Editing a nanobody against a DUF523 domain-containing protein

The target is a DUF523 domain-containing protein from Candidatus Thiosymbion oneisti, and the binder is a nanobody of 120 residues. All structures and changes in binding described here are computed, not measured.

Target sequence: MRVCTFGDGPAVPCVLPQVRVGVSACLLGQRVRFDGGHKRDDFLTGSLADFLELVPVCPEMGIGMGVPRPPIRLVGAPERPRALGVDDATLDVTEQLLSFARQCVSFRGDISGYILKQDSPSCGMKGVKVHDPEGKTADRRGIGIFARVLMEARPLLPVVEETWLKDPVLCAGFLTRVLAYHSLRACPAYDCSTADTNA

Starting design: QVQLQESGGGLVQPGGSLRLSCAASGSSIPPFLMGWYRQAPGKQREQVATIFTELIINYADSVKGRFTISRDNAKNTVYLQMNSLKPEDTAVYYCNALQLDLERGQLKSWGQGTQVTVSS

Predicted structure:
């Protein structure tokens, strides 16, 4: 049995915290899309929620854009796009989204994985449309602003889009990575040695 | 879809112990995740313990240090050892499981439940 000690005090068993996964809030049925809609995912809400704590996240709501709100899209270079209003290019929320994402990385270290909404200019982890400055589709190699910050700041953090989980093999792989990440982070440098016998 | 059968419930005095079993059958694909829930009269069903591997186990705060979940993969059975039982542990205990099946997708199953009563 591995036990954890805190200084010279009595040994304390290593207790892992609840496994938490961040999820794009619309996938949990919250009406937070720009038009007041949602994209509730039945596997997440009906099955996975029984085993994991699912923590909703909506970067656009988190920066105060509200519902309803102007839709946004990615514009510019795929590696460094701007998040601009679809109908008003003077609406630029790039820096607010970056700031929100950095705060989430800093303050939500208790989250051991993310399930993000596909195609979202904030949450999509790959294949997001990036338009040229004139508004035409330039390519589909973009990454949402929130997703990019998250993945760059935490390279080992498991991040997937909801569609990934429809494949049972990929779902098992994702969940295995979440559990591994959780275990390494929850008790990495904490003193869990049984060999500490300070008298 | 896997069939789950709980056993081992019963009547016990405060401070006593019980061991619940949940046998999974009816499928060649073992469950990916298994866990225990409980529901007391008039209350919502709540998580008790989830086992992912022998090294990765979640417990509800109310049972930490008293309950131990374990799994025998050769028997496709999960166990819940309940020690230092209290009247507030009185509930129907349910086993659940998630299978990830290449042909059928994600399959979620519940057992029928087993009653645990801790007399005050």
């Amino acid at each position: 049995m591995r036990v954890c000690t805190f200084g010279d005090g009595p040994a304390v068993p290593c207790v892992l915290p609840q496994v938490r996964v961040g999820v794009s809030a619309c996938l949990l049925g919250q009406r937070v899309r720009f038009d007041g809609g949602h994209k509730r995912d039945d596997f997440l809400t009906g099955s996975l929620a029984d085993f994991l704590e699912l923590v909703p996240v909506c970067p656009e709501m988190g920066i105060g854009m509200g519902v309803p709100r102007p839709p946004i899209r990615l514009v510019g270079a795929p590696e460094r796009p701007r998040a601009l209003g679809v109908d008003d290019a003077t609406l630029d929320v790039t820096e607010q989204l970056l700031s929100f994402a950095r705060q989430c990385v800093s303050f939500r270290g208790d989250i051991s994985g993310y399930i993000l909404k596909q195609d979202s200019p904030s949450c999509g982890m790959k294949g997001v449309k990036v338009h040229d400055p004139e508004g035409k589709t330039a390519d589909r190699r973009g990454i949402g602003i929130f997703a990019r910050v998250l993945m760059e700041a935490r390279p080992l953090l498991p991040v997937v889009e909801e569609t990934w989980l429809k494949d049972p093999v990929l779902c098992a792989g994702f969940l295995t990575r979440v559990l591994a990440y959780h275990s390494l982070r929850a008790c990495p440098a904490y003193d869990c040695s049984t060999a500490d016998t300070n008298a | 879809q896997v069939q789950l059968q709980e056993s081992g419930g019963g009547l016990v005095q405060p401070g006593g112990s019980l061991r619940l079993s949940c046998a999974a059958s009816g499928s060649s694909i073992p469950p990916f995740l298994m866990g225990w829930y409980r529901q007391a009269p008039g209350k919502q069903r709540e998580q008790v313990a989830t086992i992912f591997t022998e090294l990765i186990i979640n417990y509800a705060d109310s049972v930490k240090g008293r309950f131990t979940i374990s799994r025998d993969n050769a028997k496709n059975t999960v166990y819940l050892q309940m020690n230092s039982l209290k009247p507030e542990d009185t509930a129907v205990y349910y086993c659940n499981a998630l299978q990830l099946d290449l042909e059928r997708g994600q399959l979620k199953s519940w057992g029928q439940g087993t009653q645990v009563t801790v007399s005050s």

The starting design sits against a largely helical, hydrophobic surface. Binder residues L33, T50, N96 and L98 gather around target F51, with L98 also reaching target F43. In CDR1, F32 rests on target A172 and L175. In CDR2, F52 and I56 share target L179, while N58 meets a target loop at Q18. CDR3 lays L100 across target P168, C171 and A172, and its Q106 hydrogen-bonds to the backbone of target L165. Target D50 forms a salt bridge with binder K108 and a backbone hydrogen bond with framework Y37.

Each variant makes one edit to the template, meaning the best design so far.

Variant 1. L100I changes the CDR3 leucine that lies against target P168, C171 and A172. The ranking is essentially unchanged, so the template stays. Isoleucine keeps P168 and A172, while binder Q106 picks up the contact with C171. A hydrophobic side chain of the same size seems to serve despite its different branching.

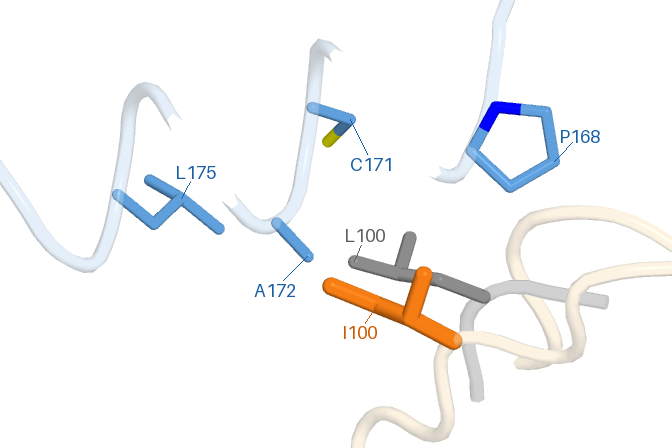
L100I near target P168, C171, A172 and L175, with the old side chain gray, the new one orange and target residues blue. Here and below, any dashes link polar atoms that lie close in one sampled model; the discussion ignores those that don't recur across predictions.

Variant 2. L100V puts valine in place of the same leucine, over target P168, C171 and A172. This variant ranks far worse, and no reliable binding arrangement emerges. Valine branches as isoleucine does but has one carbon fewer, so the likely problem is too little bulk to fill the patch.

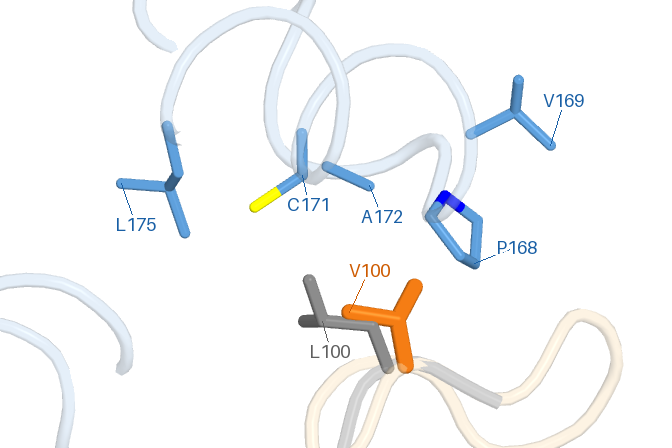
L100V beside target P168, C171, A172 and L175.

Variant 3. Q106D replaces the CDR3 glutamine that touches target F43 and hydrogen-bonds to the backbone of L165. The modelled interaction gets much weaker, leaving the binder's placement uncertain. Aspartate is shorter and lacks the amide's hydrogen-bond donor, so it may lose the backbone bond while bringing charge to a nonpolar surface.

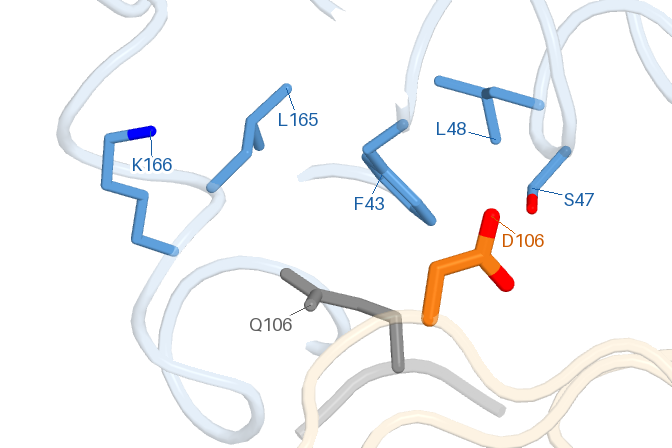
Q106D with target F43, L165 and K166.

Variant 4. N58R puts a long, positive side chain in CDR2, where asparagine contacts target Q18. It ranks far lower. There is no dependable model of its contacts, though arginine may be hard to accommodate beside this target loop.

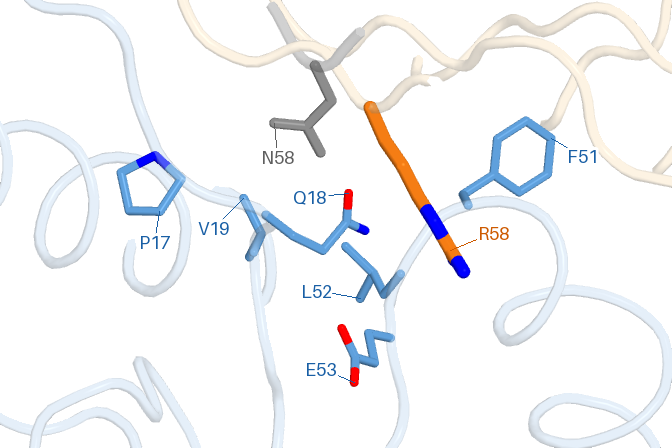
N58R near target P17, Q18 and V19.

Variant 5. Q106P exchanges the glutamine beside target F43 and L165 for proline. The edit is predicted to weaken binding greatly, and the complex has no well-defined geometry. Proline cannot reproduce the glutamine's hydrogen bond, and its ring may also distort CDR3.

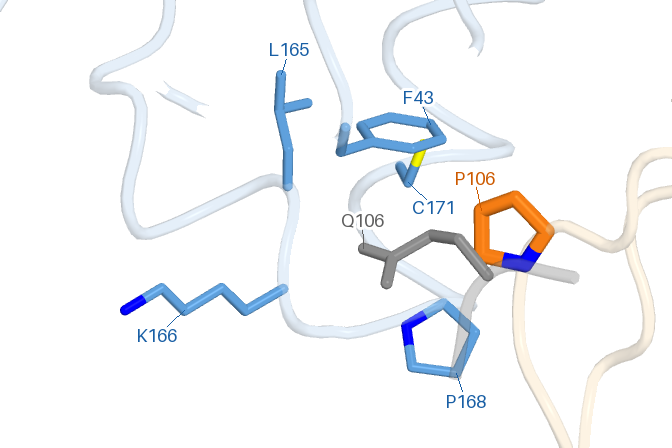
Q106P beside target F43, L165 and P168.

Variant 6. F32N swaps the CDR1 ring resting on target A172 and L175 for a small amide. The variant ranks much worse and cannot be placed on the target with confidence. Those nonpolar helix residues probably need the broad hydrophobic cover that phenylalanine supplies.

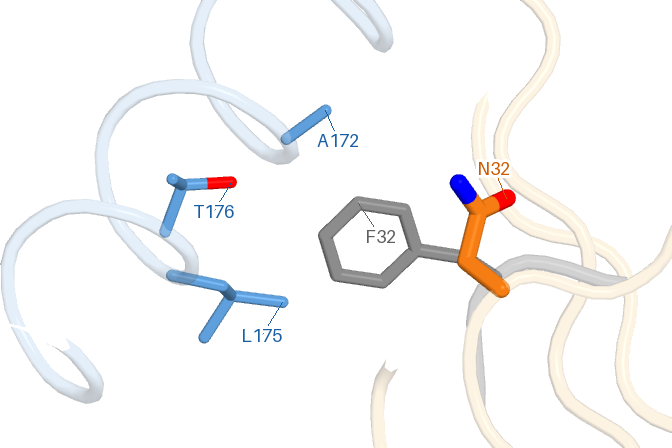
F32N with target A172, L175 and T176.

Variant 7. K108H alters the CDR3 lysine that lies along target S47 and forms a salt bridge with D50. Predicted binding weakens sharply, with no trustworthy structure to inspect. Histidine is shorter and mostly uncharged at neutral pH, making loss of the salt bridge a plausible cause.

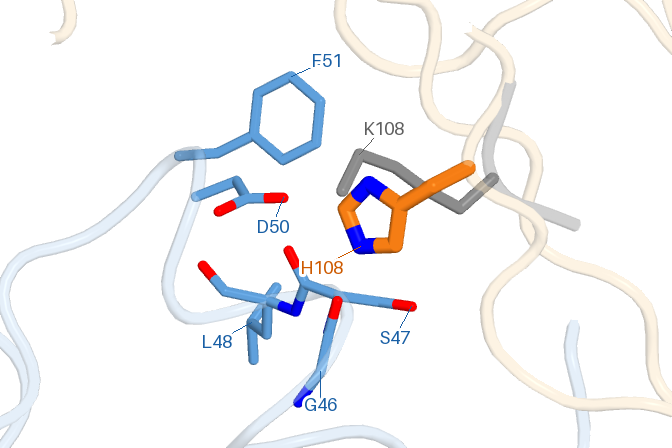
K108H near target S47, D50 and F51.

Variant 8. L102R changes a CDR3 leucine that only grazes target P168 and V169. This ranks better and becomes the template. Arginine settles against V169, while binder Q106 gains contact with target P168 and binder N58 hydrogen-bonds to the backbone of target P17. Arginine may suit this edge of the site because its long stem can pack while its charged tip stays in water.

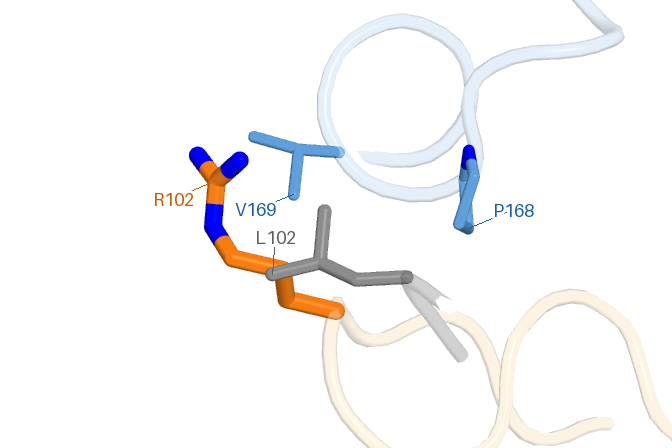
L102R beside target P168 and V169.

Variant 9. T50S removes a methyl group from a CDR2 threonine that, in the current template, just brushes target F51. The modelled interaction gets weaker, and threonine stays. Serine contacts F51 and hydrogen-bonds to its backbone. Binder Y37 and Q47 gain hydrogen bonds to target D50, and binder N58 moves its bond from the backbone of target P17 to that of V19. These apparent gains do not explain the result, a reminder that added hydrogen bonds need not improve a design.

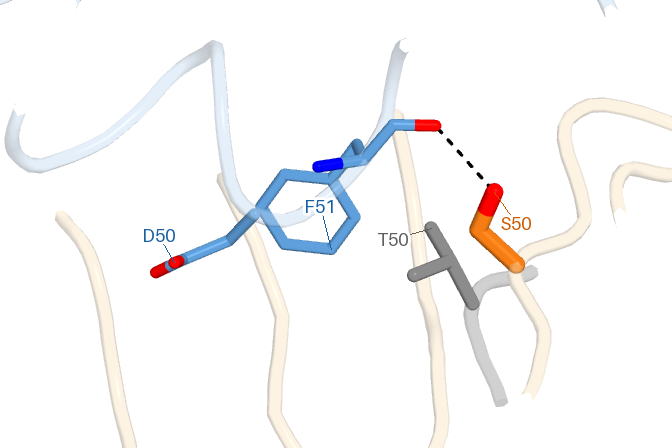
T50S with target D50 and F51.

Variant 10. L100E introduces an acid where the template's leucine touches target C171 and A172. It ranks far lower, and its position on the target is unresolved. Burying a carboxylate on this nonpolar patch would probably cost hydration without supplying a charged partner.

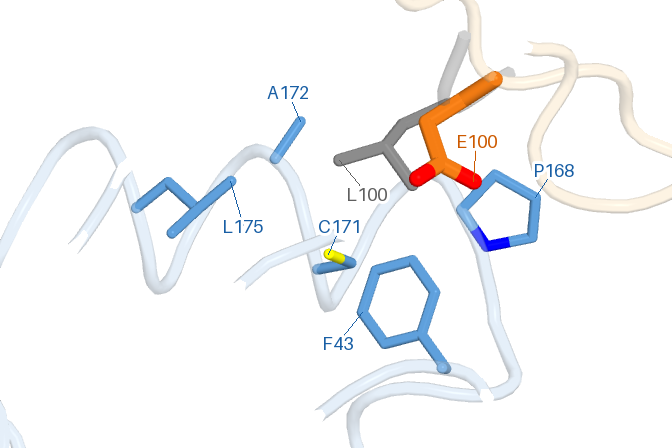
L100E near target F43, P168, C171 and A172.

Variant 11. Q106P returns on the template carrying R102, where the glutamine contacts target P168 as well as F43 and the L165 backbone. Again the variant ranks far worse, with no convincing bound structure. The likely costs of proline, a missing hydrogen bond and a constrained loop, appear to persist in this background.

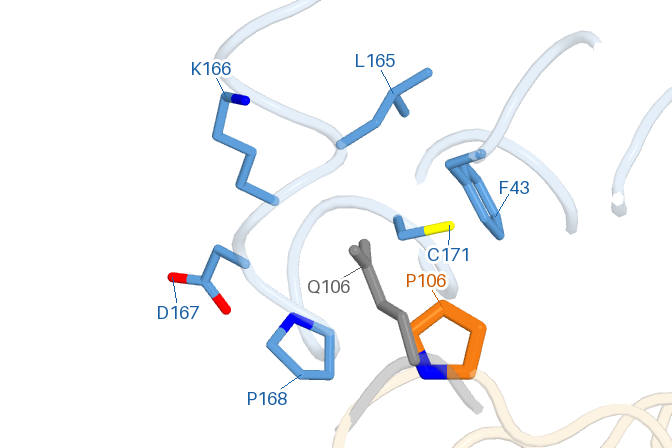
Q106P with target F43, L165, D167 and P168.

Variant 12. Q106L offers target F43, P168 and L165 a nonpolar side chain of roughly the glutamine's size. The modelled interaction becomes far weaker, and the new contacts cannot be assigned reliably. Aspartate, proline and leucine all lack a side-chain hydrogen-bond donor, which suggests that the bond to the L165 backbone is what matters here.

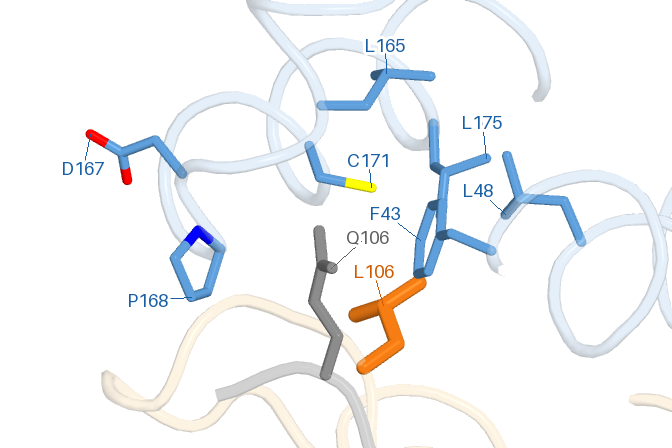
Q106L beside target F43, L48, L165 and P168.

Variant 13. L55Y enlarges a CDR2 residue that touches target M1. It ranks about level and is not carried forward. Tyrosine reaches target V3 and P13 instead, while binder F52 loses target V19 and L52, and binder N58 loses its bond to target P17. The gains and losses may simply cancel.

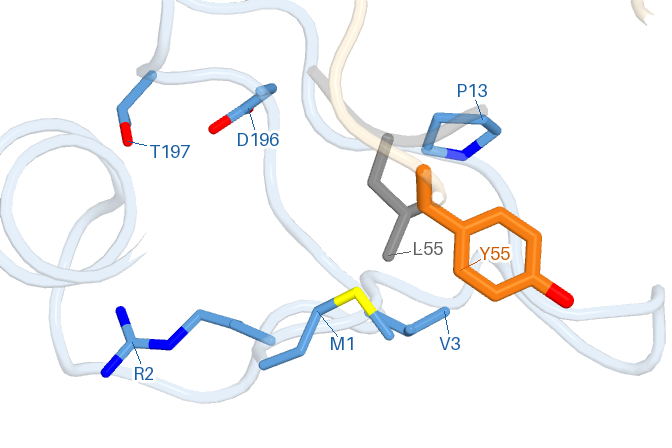
L55Y near target M1, V3 and P13.

Variant 14. T53S trims a CDR2 threonine that has no consistent contact with the target. Predicted binding hardly changes, and the template is kept. Serine makes no lasting contact either, so the methyl group probably matters little to the interface.

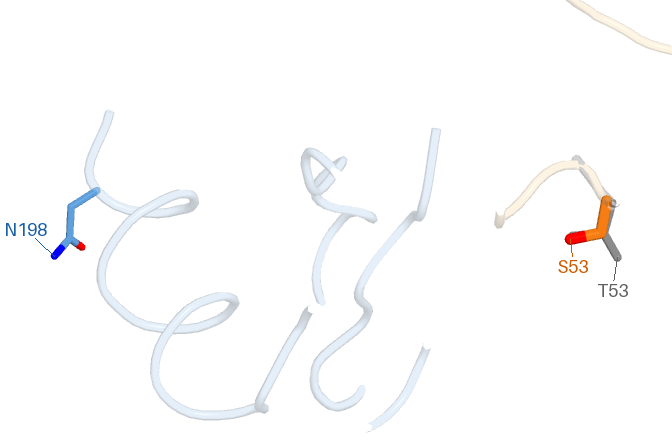
T53S with target N198.

Variant 15. F52S replaces a CDR2 ring that lies against target V19, L52 and L179 with a small polar side chain. The variant ranks far higher and becomes the template. Serine only skims L179, and the whole binder shifts. Framework Y37 gains target V15, and framework Q44 gains target C14 and L16, while binder N58 leaves target P17 and Q18. Despite its own contacts, the phenylalanine may have been propping the binder in a less favorable orientation.

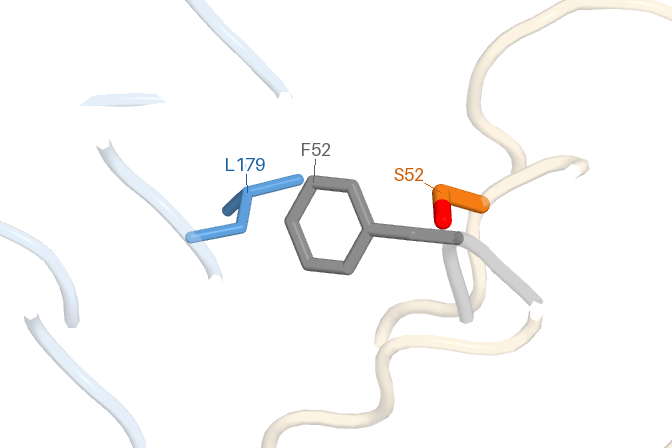
F52S beside target L179.

Variant 16. L107G removes a CDR3 side chain that has no stable target contact. The edit is predicted to strengthen binding and joins the template. Glycine lightly touches target F43 and S47. Binder F32, E46 and L100 gain contacts with target L179, V15 and P168, respectively. Meanwhile, binder Y37 stops packing against target V15 and D50, and binder Q44 leaves target L16. Glycine's small size or backbone freedom may let the surrounding residues seat better.

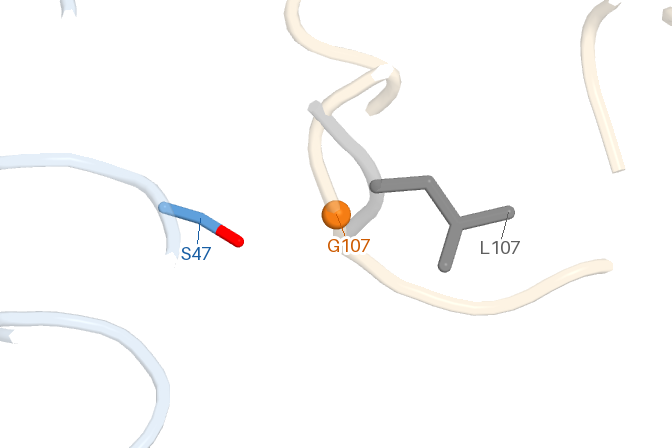
L107G near target S47.

Variant 17. G107D adds an acidic side chain at the glycine that skims target F43 and S47. This ranks much worse, so glycine remains. Aspartate keeps only a faint contact with S47, binder Q44 loses target C14, and binder K108 loses target F51. Since glycine also outranks leucine, this position probably favors minimal bulk or a flexible backbone, and charge may add a further cost.

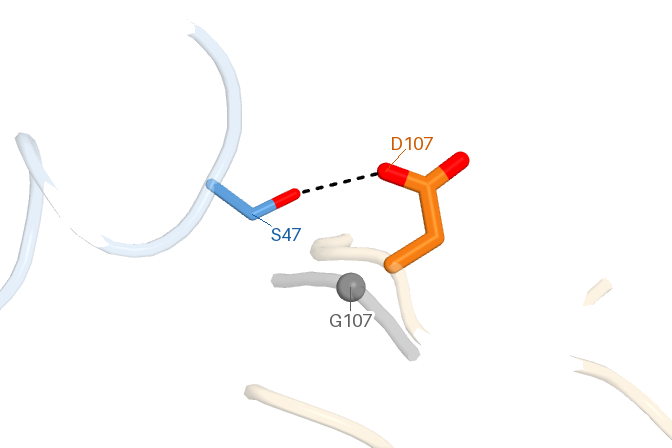
G107D near target S47.

Variant 18. Y59F removes the hydroxyl from a CDR2 tyrosine in marginal contact with target Q18. The ranking holds about steady, and the template is unchanged. Phenylalanine makes the same glancing contact, suggesting that the hydroxyl contributes little.

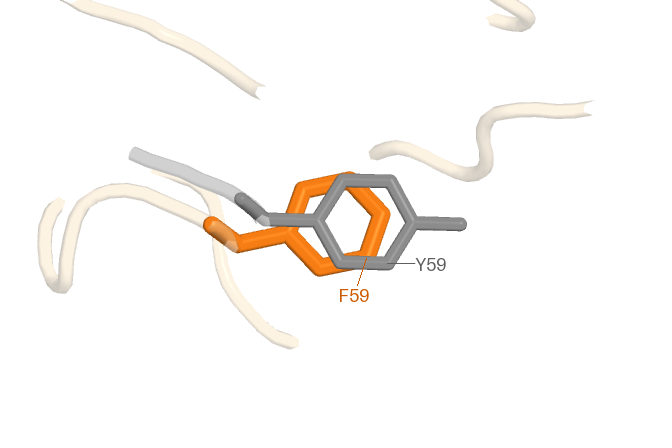
Y59F, with no target residue close enough to be drawn.

The best design carries F52S, L102R and L107G. It ranks far better than the start, and its interface is predicted with confidence.

Final design: QVQLQESGGGLVQPGGSLRLSCAASGSSIPPFLMGWYRQAPGKQREQVATISTELIINYADSVKGRFTISRDNAKNTVYLQMNSLKPEDTAVYYCNALQLDRERGQGKSWGQGTQVTVSS

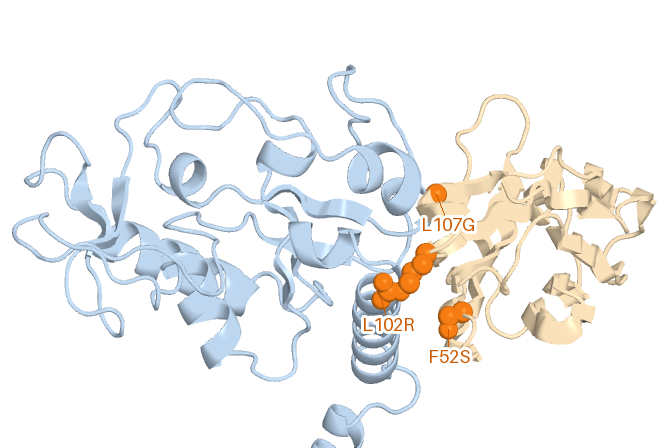
The whole final complex, with the target pale blue, the binder pale orange and the side chains that differ from the start as orange spheres.

For this target, the predictions favor hydrophobic cover over the helices, held by specific polar contacts. Binder F32 supplies a large nonpolar face to target A172, L175 and L179, and position 100 needs the bulk of leucine or isoleucine beside target P168 and A172. Glutamine is favored at 106 for the target L165 backbone, and lysine at 108 for target D50. Binder L33, N96 and L98 surround target F51, I56 covers target L179, and Y37 and W110 bond to target D50, although no variant tests these positions.

Around that core, the predictions favor arginine at binder position 102, which in the final model forms a salt bridge with target D167. They also favor small residues in certain places: serine at 52, where the accompanying shift brings the framework against the target loop around C14 and V15, and glycine at 107. They disfavor acids at binder positions 100, 106 and 107, valine at 100, proline or leucine at 106, asparagine at 32, histidine at 108, arginine at 58 and, less severely, serine at 50.